Scientist: The target is 2-amino-4-hydroxy-6-hydroxymethyldihydropteridine pyrophosphokinase from Prevotellaceae. The site is a mostly helical surface with adjoining loops, and the binder is a 64-residue minibinder.

Target sequence: MDSKRVILALGTNVNQERNMKQVMRLLADTWPDMKFTTPKWTQPIGMASDLFYNCLAYTKVEETLEDFTEKVKNMERICGDTRAERSLNRIQMDIDILLYGDNKLHIDDWQRDYVQELMKEIEVIKH

Starting binder: MKIKLTKKEIKEVKEFPISLQEIHNKVIDFMMRNGIGSLDVLIEFVDPAEKPQDFLVDLLEQNQ

Predicted complex (target, then binder):
Amino acid sequence: MDSKRVILALGTNVNQERNMKQVMRLLADTWPDMKFTTPKWTQPIGMASDLFYNCLAYTKVEETLEDFTEKVKNMERICGDTRAERSLNRIQMDIDILLYGDNKLHIDDWQRDYVQELMKEIEVIKH
Amino acid sequence: MKIKLTKKEIKEVKEFPISLQEIHNKVIDFMMRNGIGSLDVLIEFVDPAEKPQDFLVDLLEQNQ
């Protein structure tokens, strides 16, 4: 099977440094070559909450998009992403797939300032 | 289930998910730092742990 490049957007607005550390460990335990950008603090958009802590993660994976998506969704839940928390504007962990192979996903997220800034860290590798 | 809540009870119920989340986070942290379980094992804990939280969300939705 051909490996696929992936880019993930990670975000949390509660216990932010702890939650980011936890998801980074979970991702790296699952995909040992997972790499992370510099994390950034950002202002919440569309909700009343504490600041967000955001990071991009990237690697090559062997999973299909379907299997990769299922694992990522399970990781959100392991990190405490629940209906209850979201109803309180508490994002324990949000993991969005931005890129799978040549497929861009979550197109609106690509427009966000922090994504464009952190993507520059990843694009250096492509050169 | 159709349970009517007072305004005071709605406020109280909104606090329960926070406590449940703290317990969830402690258990997951313990499992991970002690190398207990793969992703599949961790999710086996999470699936039943969400049932109390989902019930509380459903209860709140019935009472807006």
């Amino acid at each position: 099977m051909d490996s696929k490049r992936v880019i993930l957007a990670l975000g949390t607005n509660v216990n932010q440094e702890r939650n980011m550390k936890q998801v980074m460990r979970l991702l790296a335990d699952t995909w040992p070559d997972m790499k992370f950008t510099t994390p950034k603090w950002t202002q919440p958009i569309g909700m009343a909450s504490d600041l967000f802590y955001n990071c991009l993660a990237y690697t090559k994976v062997e999973e299909t998009l379907e299997d990769f998506t299922e694992k990522v969704k399970n990781m959100e839940r392991i990190c405490g992403d629940t209906r209850a928390e979201r109803s309180l504007n508490r994002i324990q962990m949000d993991i969005d797939i931005l890129l799978y192979g040549d497929n861009k996903l979550h197109i609106d997220d690509w427009q966000r300032d922090y994504v464009q800034e952190l993507m520059k860290e990843i694009e250096v590798i492509k050169h | 289930m159709k349970i009517k809540l007072t305004k005071k009870e709605i406020k109280e119920v909104k606090e329960f998910p926070i406590s449940l989340q703290e317990i969830h986070n402690k258990v997951i942290d313990f499992m991970m730092r002690n190398g207990i379980g793969s992703l599949d094992v961790l999710i086996e804990f999470v699936d039943p742990a969400e049932k109390p939280q989902d019930f509380l969300v459903d209860l709140l939705e019935q009472n807006q």

How do they meet?

Colleague: Two binder helices lie against the site. The binder's I28, L39, L42, I43 and V46 gather around target I78, while acidic side chains on helix 2 pair with target R77 and R83. All structures and outcomes here are computed predictions, not measurements.

Scientist: What's the likely effect of V57S?

Colleague: Likely a large gain in binding, making this the current lead. Serine, on helix 2, keeps valine's contacts with target R83 and A84 and adds a hydrogen bond to R83. That may help, though contacts also shift elsewhere.

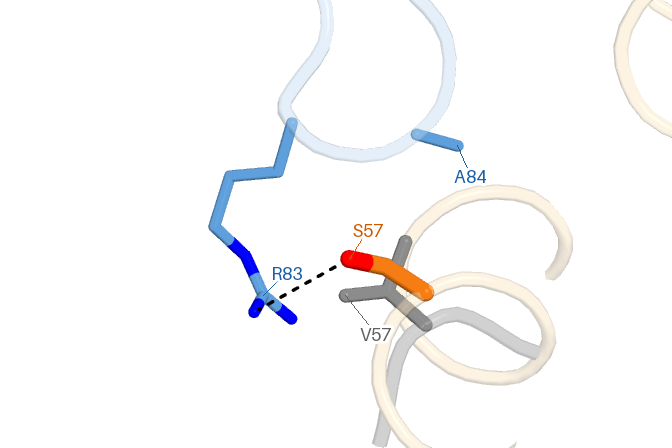
V57S beside target R83 and A84, with the old side chain gray, the new one orange and target residues blue. Each close-up shows one of several predicted models, with close polar atoms joined by dashes; a bond that most other predictions lack is treated as absent in the text.

Scientist: Is binding diminished in the I18Q mutant?

Colleague: Yes, it is predicted to be. Isoleucine on helix 1 rests against target R90, whereas glutamine only grazes E85 and R90. The binder's S57 also loses its hydrogen bond.

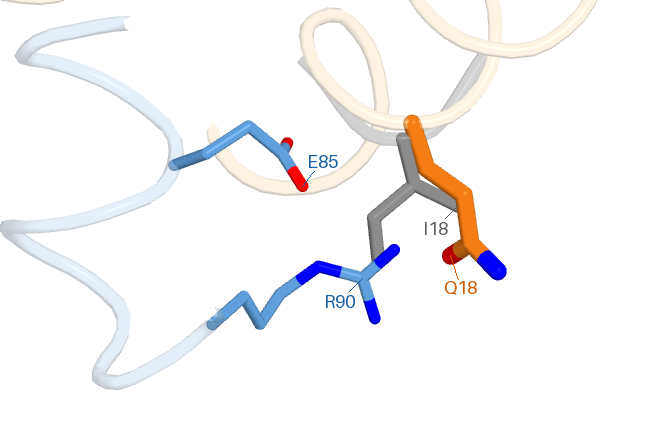
I18Q with target E85 and R90.

Scientist: Tighter or looser binding after G37K+I43M?

Colleague: Tighter, as modelled, and both mutations join the current lead. The loop glycine has no steady partner, but lysine reaches target D29. On helix 2, the longer methionine keeps isoleucine's contacts with target N74 and I78 and adds R77. Either mutation could be responsible.

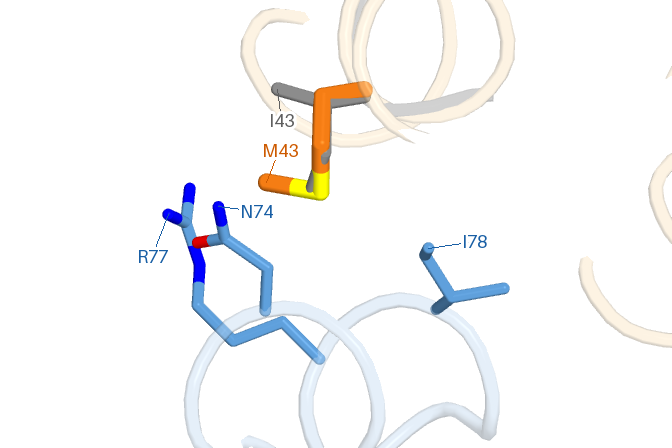
I43M with target N74, R77 and I78.

Scientist: What is L42K likely to do?

Colleague: Likely a large loss in binding. Leucine on helix 2 sits against target I78, and the mutant cannot be placed reliably. Burying a charge in that hydrophobic cluster is probably costly.

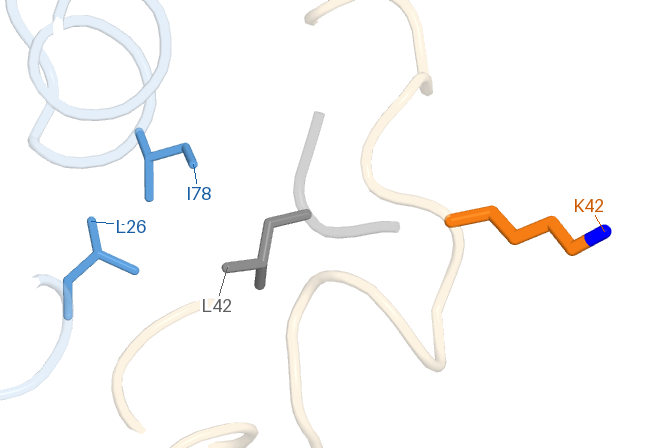
L42K laid onto the earlier design's pose, with target L26 and I78.

Scientist: Does K14V diminish binding?

Colleague: Yes, in the prediction. Lysine on helix 1 lies against target L88, which valine hardly reaches, perhaps because it is shorter.

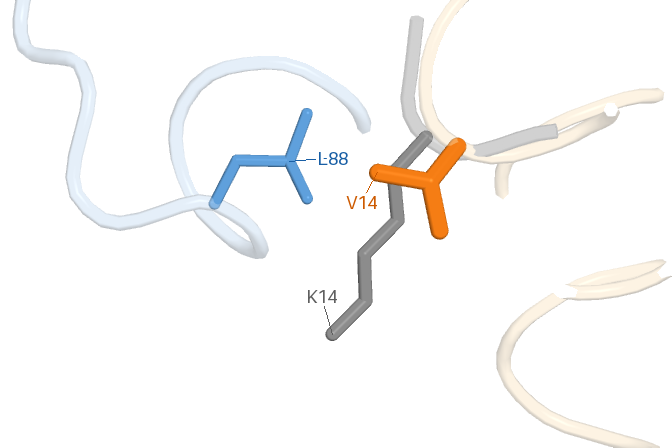
K14V with target L88.

Scientist: Tighter or looser after E61D?

Colleague: Neither, really, as computed, so the current lead stands. In this background, both acids on helix 2 merely brush target R83, so shortening the side chain presumably gives up little.

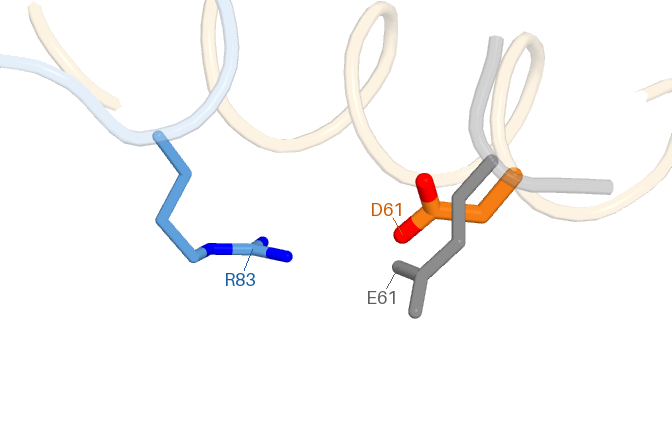
E61D with target R83.

Scientist: What should I expect from D47P?

Colleague: Likely a loss in binding. Aspartate forms a salt bridge with target R77, which proline scarcely touches. Proline also lacks a backbone amide hydrogen and may distort helix 2.

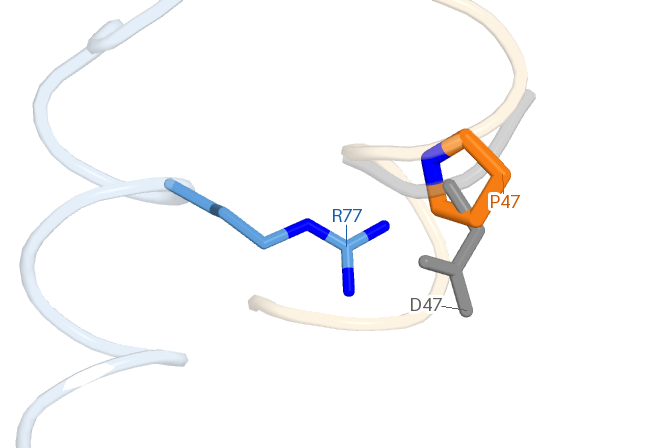
D47P with target R77.

Scientist: Is binding reduced with Q53F?

Colleague: Yes, predicted binding falls. Glutamine on helix 2 contacts target T82, and phenylalanine covers A84 as well. Meanwhile, binder S57 moves its hydrogen bond from target R83 to the A84 backbone. These contacts don't clearly explain the loss.

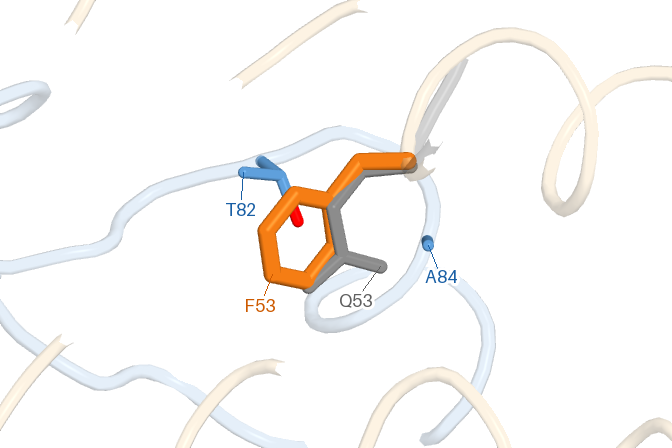
Q53F with target T82 and A84.

Scientist: Tighter or looser with I28A+E50K?

Colleague: Much looser in the prediction, with the binder in a different pose. In the current lead, I28 on helix 1 meets target I78, and E50 on helix 2 pairs with target R77. Alanine instead lies by target T38 and K40, and lysine finds no steady partner. Lost bulk, reversed charge or both could be the cause.

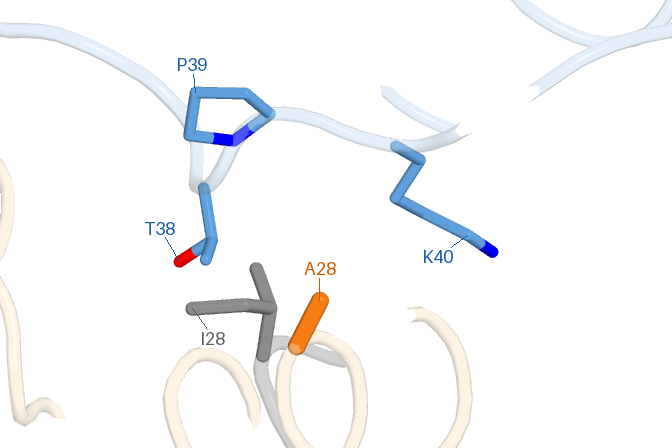
I28A with target T38, P39 and K40, the old binder laid onto the new pose.

Scientist: What's the likely effect of K14M+E50L?

Colleague: Likely a large loss. Methionine only skims target L88, lysine's partner. Leucine touches target R77 and T82 but cannot replace glutamate's salt bridge to R77. This mutant doesn't separate the two effects.

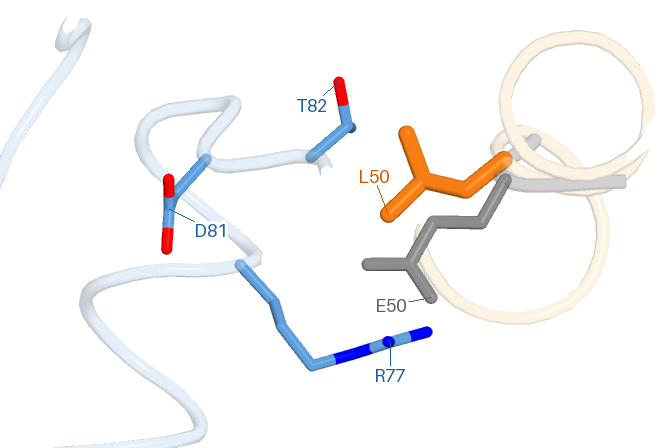
E50L with target R77, D81 and T82.

Scientist: Is binding diminished by V46E?

Colleague: Yes, sharply, as modelled. Valine on helix 2 fits against target R77 and I78, while glutamate leaves I78 and hardly meets R77. Despite the nearby arginine, this position seems to need nonpolar packing.

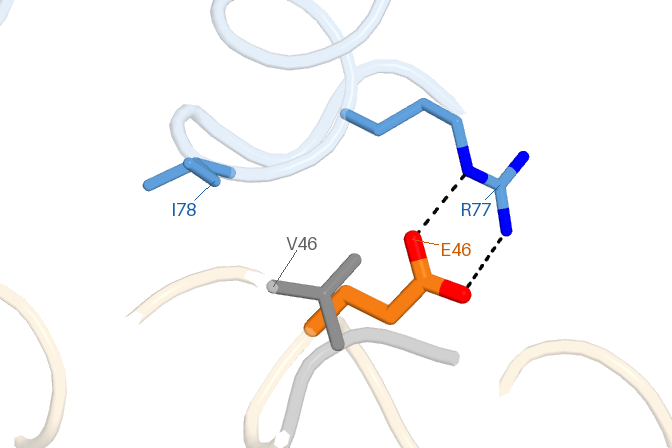
V46E with target R77 and I78.

Scientist: Does M32D tighten or loosen binding?

Colleague: It is expected to loosen it. Methionine on helix 1 lies across target R25 and L26. Aspartate gains a salt bridge to R25 but gives up L26 and sits near the like charge of target D29.

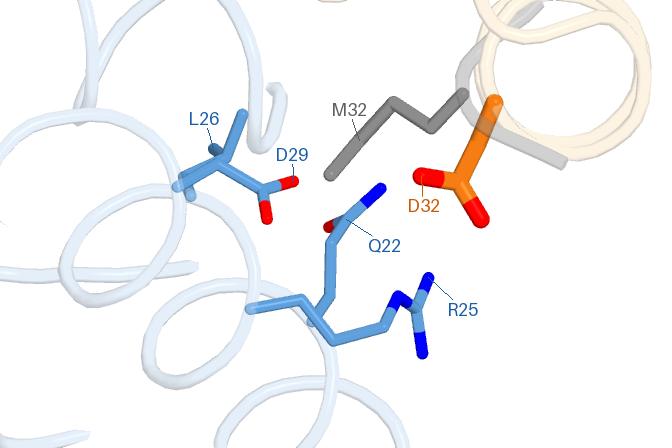
M32D with target Q22, R25, L26 and D29.

Scientist: What is E50I likely to do?

Colleague: Likely a large loss in binding. Isoleucine still touches target R77, but the salt bridge is gone, as is the one from binder D47. With only one mutation here, the case for an acid at position 50 is stronger.

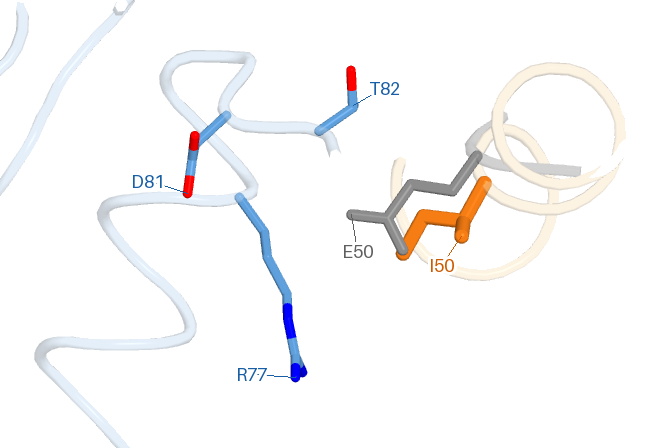
E50I with target R77, D81 and T82.

Scientist: Does V46Y diminish binding?

Colleague: Yes, the predicted drop is large. Tyrosine contacts target R77 and hydrogen-bonds to its backbone, but loses valine's contact with I78. Glutamate loses it too, suggesting that a compact hydrophobic side chain fits best.

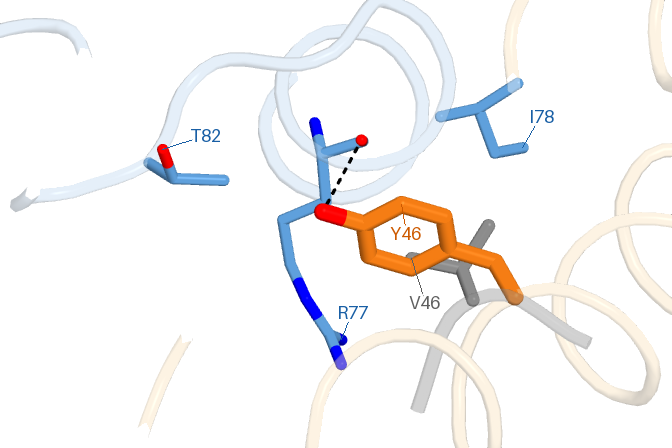
V46Y with target R77, I78 and T82.

Scientist: Tighter or looser after S57V?

Colleague: Tighter, by prediction, so valine returns in the current lead. It gives up serine's hydrogen bond but still rests on target R83 and A84. Binder Q21 gains hydrogen bonds to target T82 and the G80 backbone, and binder H24 gains one to the R77 backbone. The opposite swap is favored before G37K+I43M, so context may matter, but the local contacts don't explain the reversal.

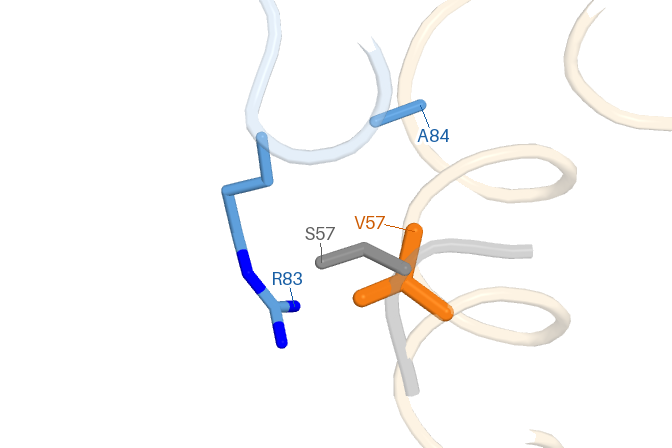
S57V with target R83 and A84.

Scientist: What's the likely effect of R33D?

Colleague: Likely a loss in binding. This helix 1 arginine has no steady target contact, while aspartate forms a salt bridge with target R25. The contacts leave the loss unexplained.

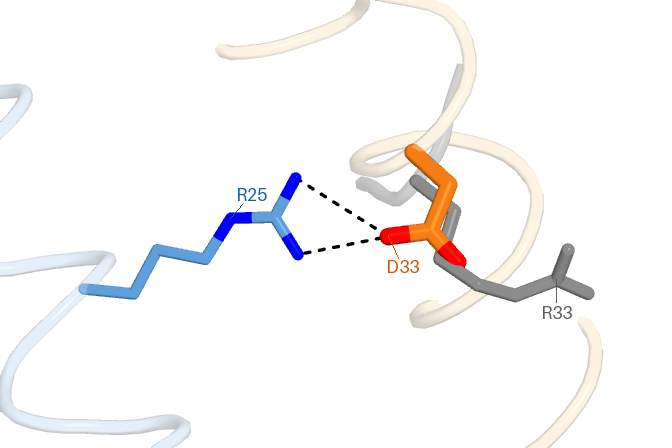
R33D with target R25.

Scientist: Is binding diminished by M32D in the current lead, which now has V57?

Colleague: Yes, the prediction is again weaker. Methionine spans target Q22, R25 and L26, whereas aspartate only pairs with R25. One salt bridge apparently doesn't repay that broader packing.

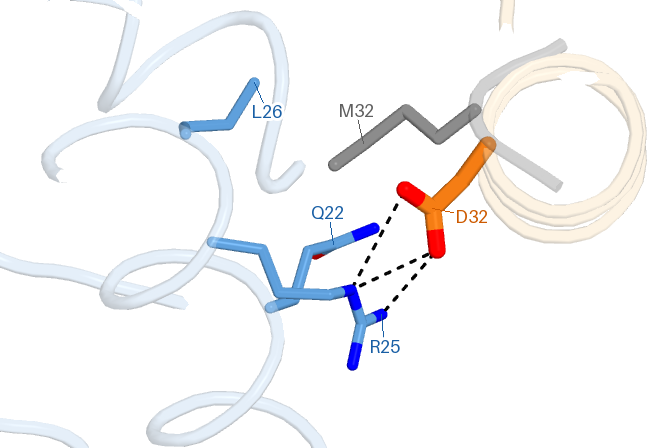
M32D with target Q22, R25 and L26.

Scientist: Tighter or looser after Q21S+L39I?

Colleague: Looser, as computed. On helix 1, serine trades glutamine's hydrogen bonds to target G80 and T82 for one to E85. On helix 2, isoleucine keeps leucine's contacts with target K71 and M75 and adds N74 and I78. The lost bonds may outweigh the added packing, but neither mutation appears alone.

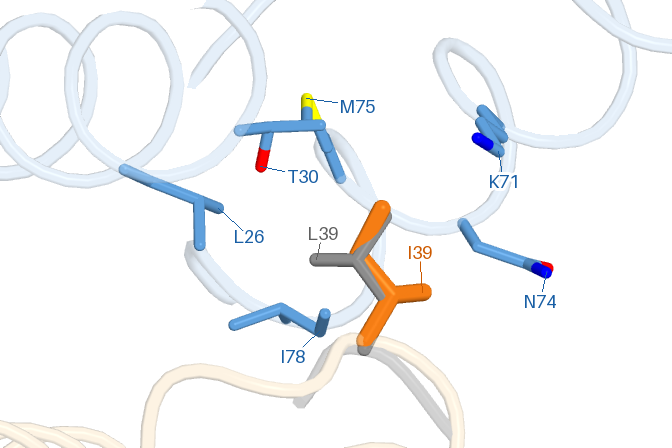
L39I with target residues including K71, N74, M75 and I78.

Scientist: Which design ranks best overall?

Colleague: The one that differs from the start by G37K+I43M, with valine at 57. It is predicted to bind far better than the start, through a confidently modelled interface.

Final binder: MKIKLTKKEIKEVKEFPISLQEIHNKVIDFMMRNGIKSLDVLMEFVDPAEKPQDFLVDLLEQNQ

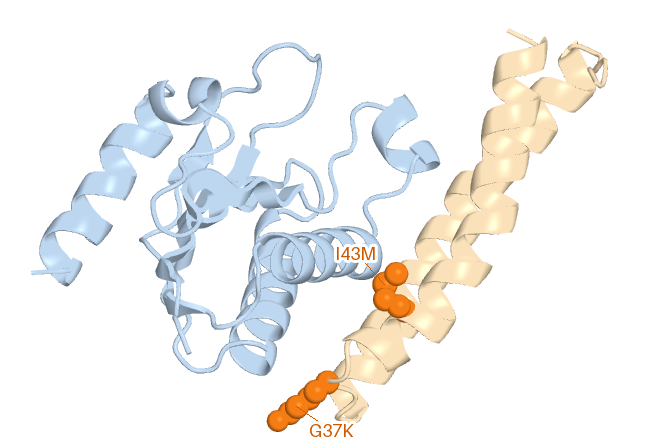
The final complex, with the target pale blue, the binder pale orange and the G37K and I43M side chains as orange spheres.

Scientist: What does this target want from a binder?

Colleague: The predictions favor a hydrophobic cluster around target I78, built from binder I28, L42, M43 and a compact V46. Beside it, binder M32 covers target Q22, R25 and L26, and binder L39 meets K71 and M75. Binder K37 and M43 are supported only as a pair.

Around that core, they favor acids at binder 47 and 50 facing target R77, and glutamines at 21 and 53 hydrogen-bonding to the loop around target T82. Binder D54, D58 and E61 pair with target R83, and the choice of valine or serine at 57 appears to depend on the background.

They disfavor charge at binder 42, glutamate or tyrosine at 46, proline at 47, losing the acid at 50, phenylalanine at 53 and aspartate at 32 or 33. An added salt bridge or hydrogen bond tends not to pay when it costs hydrophobic packing.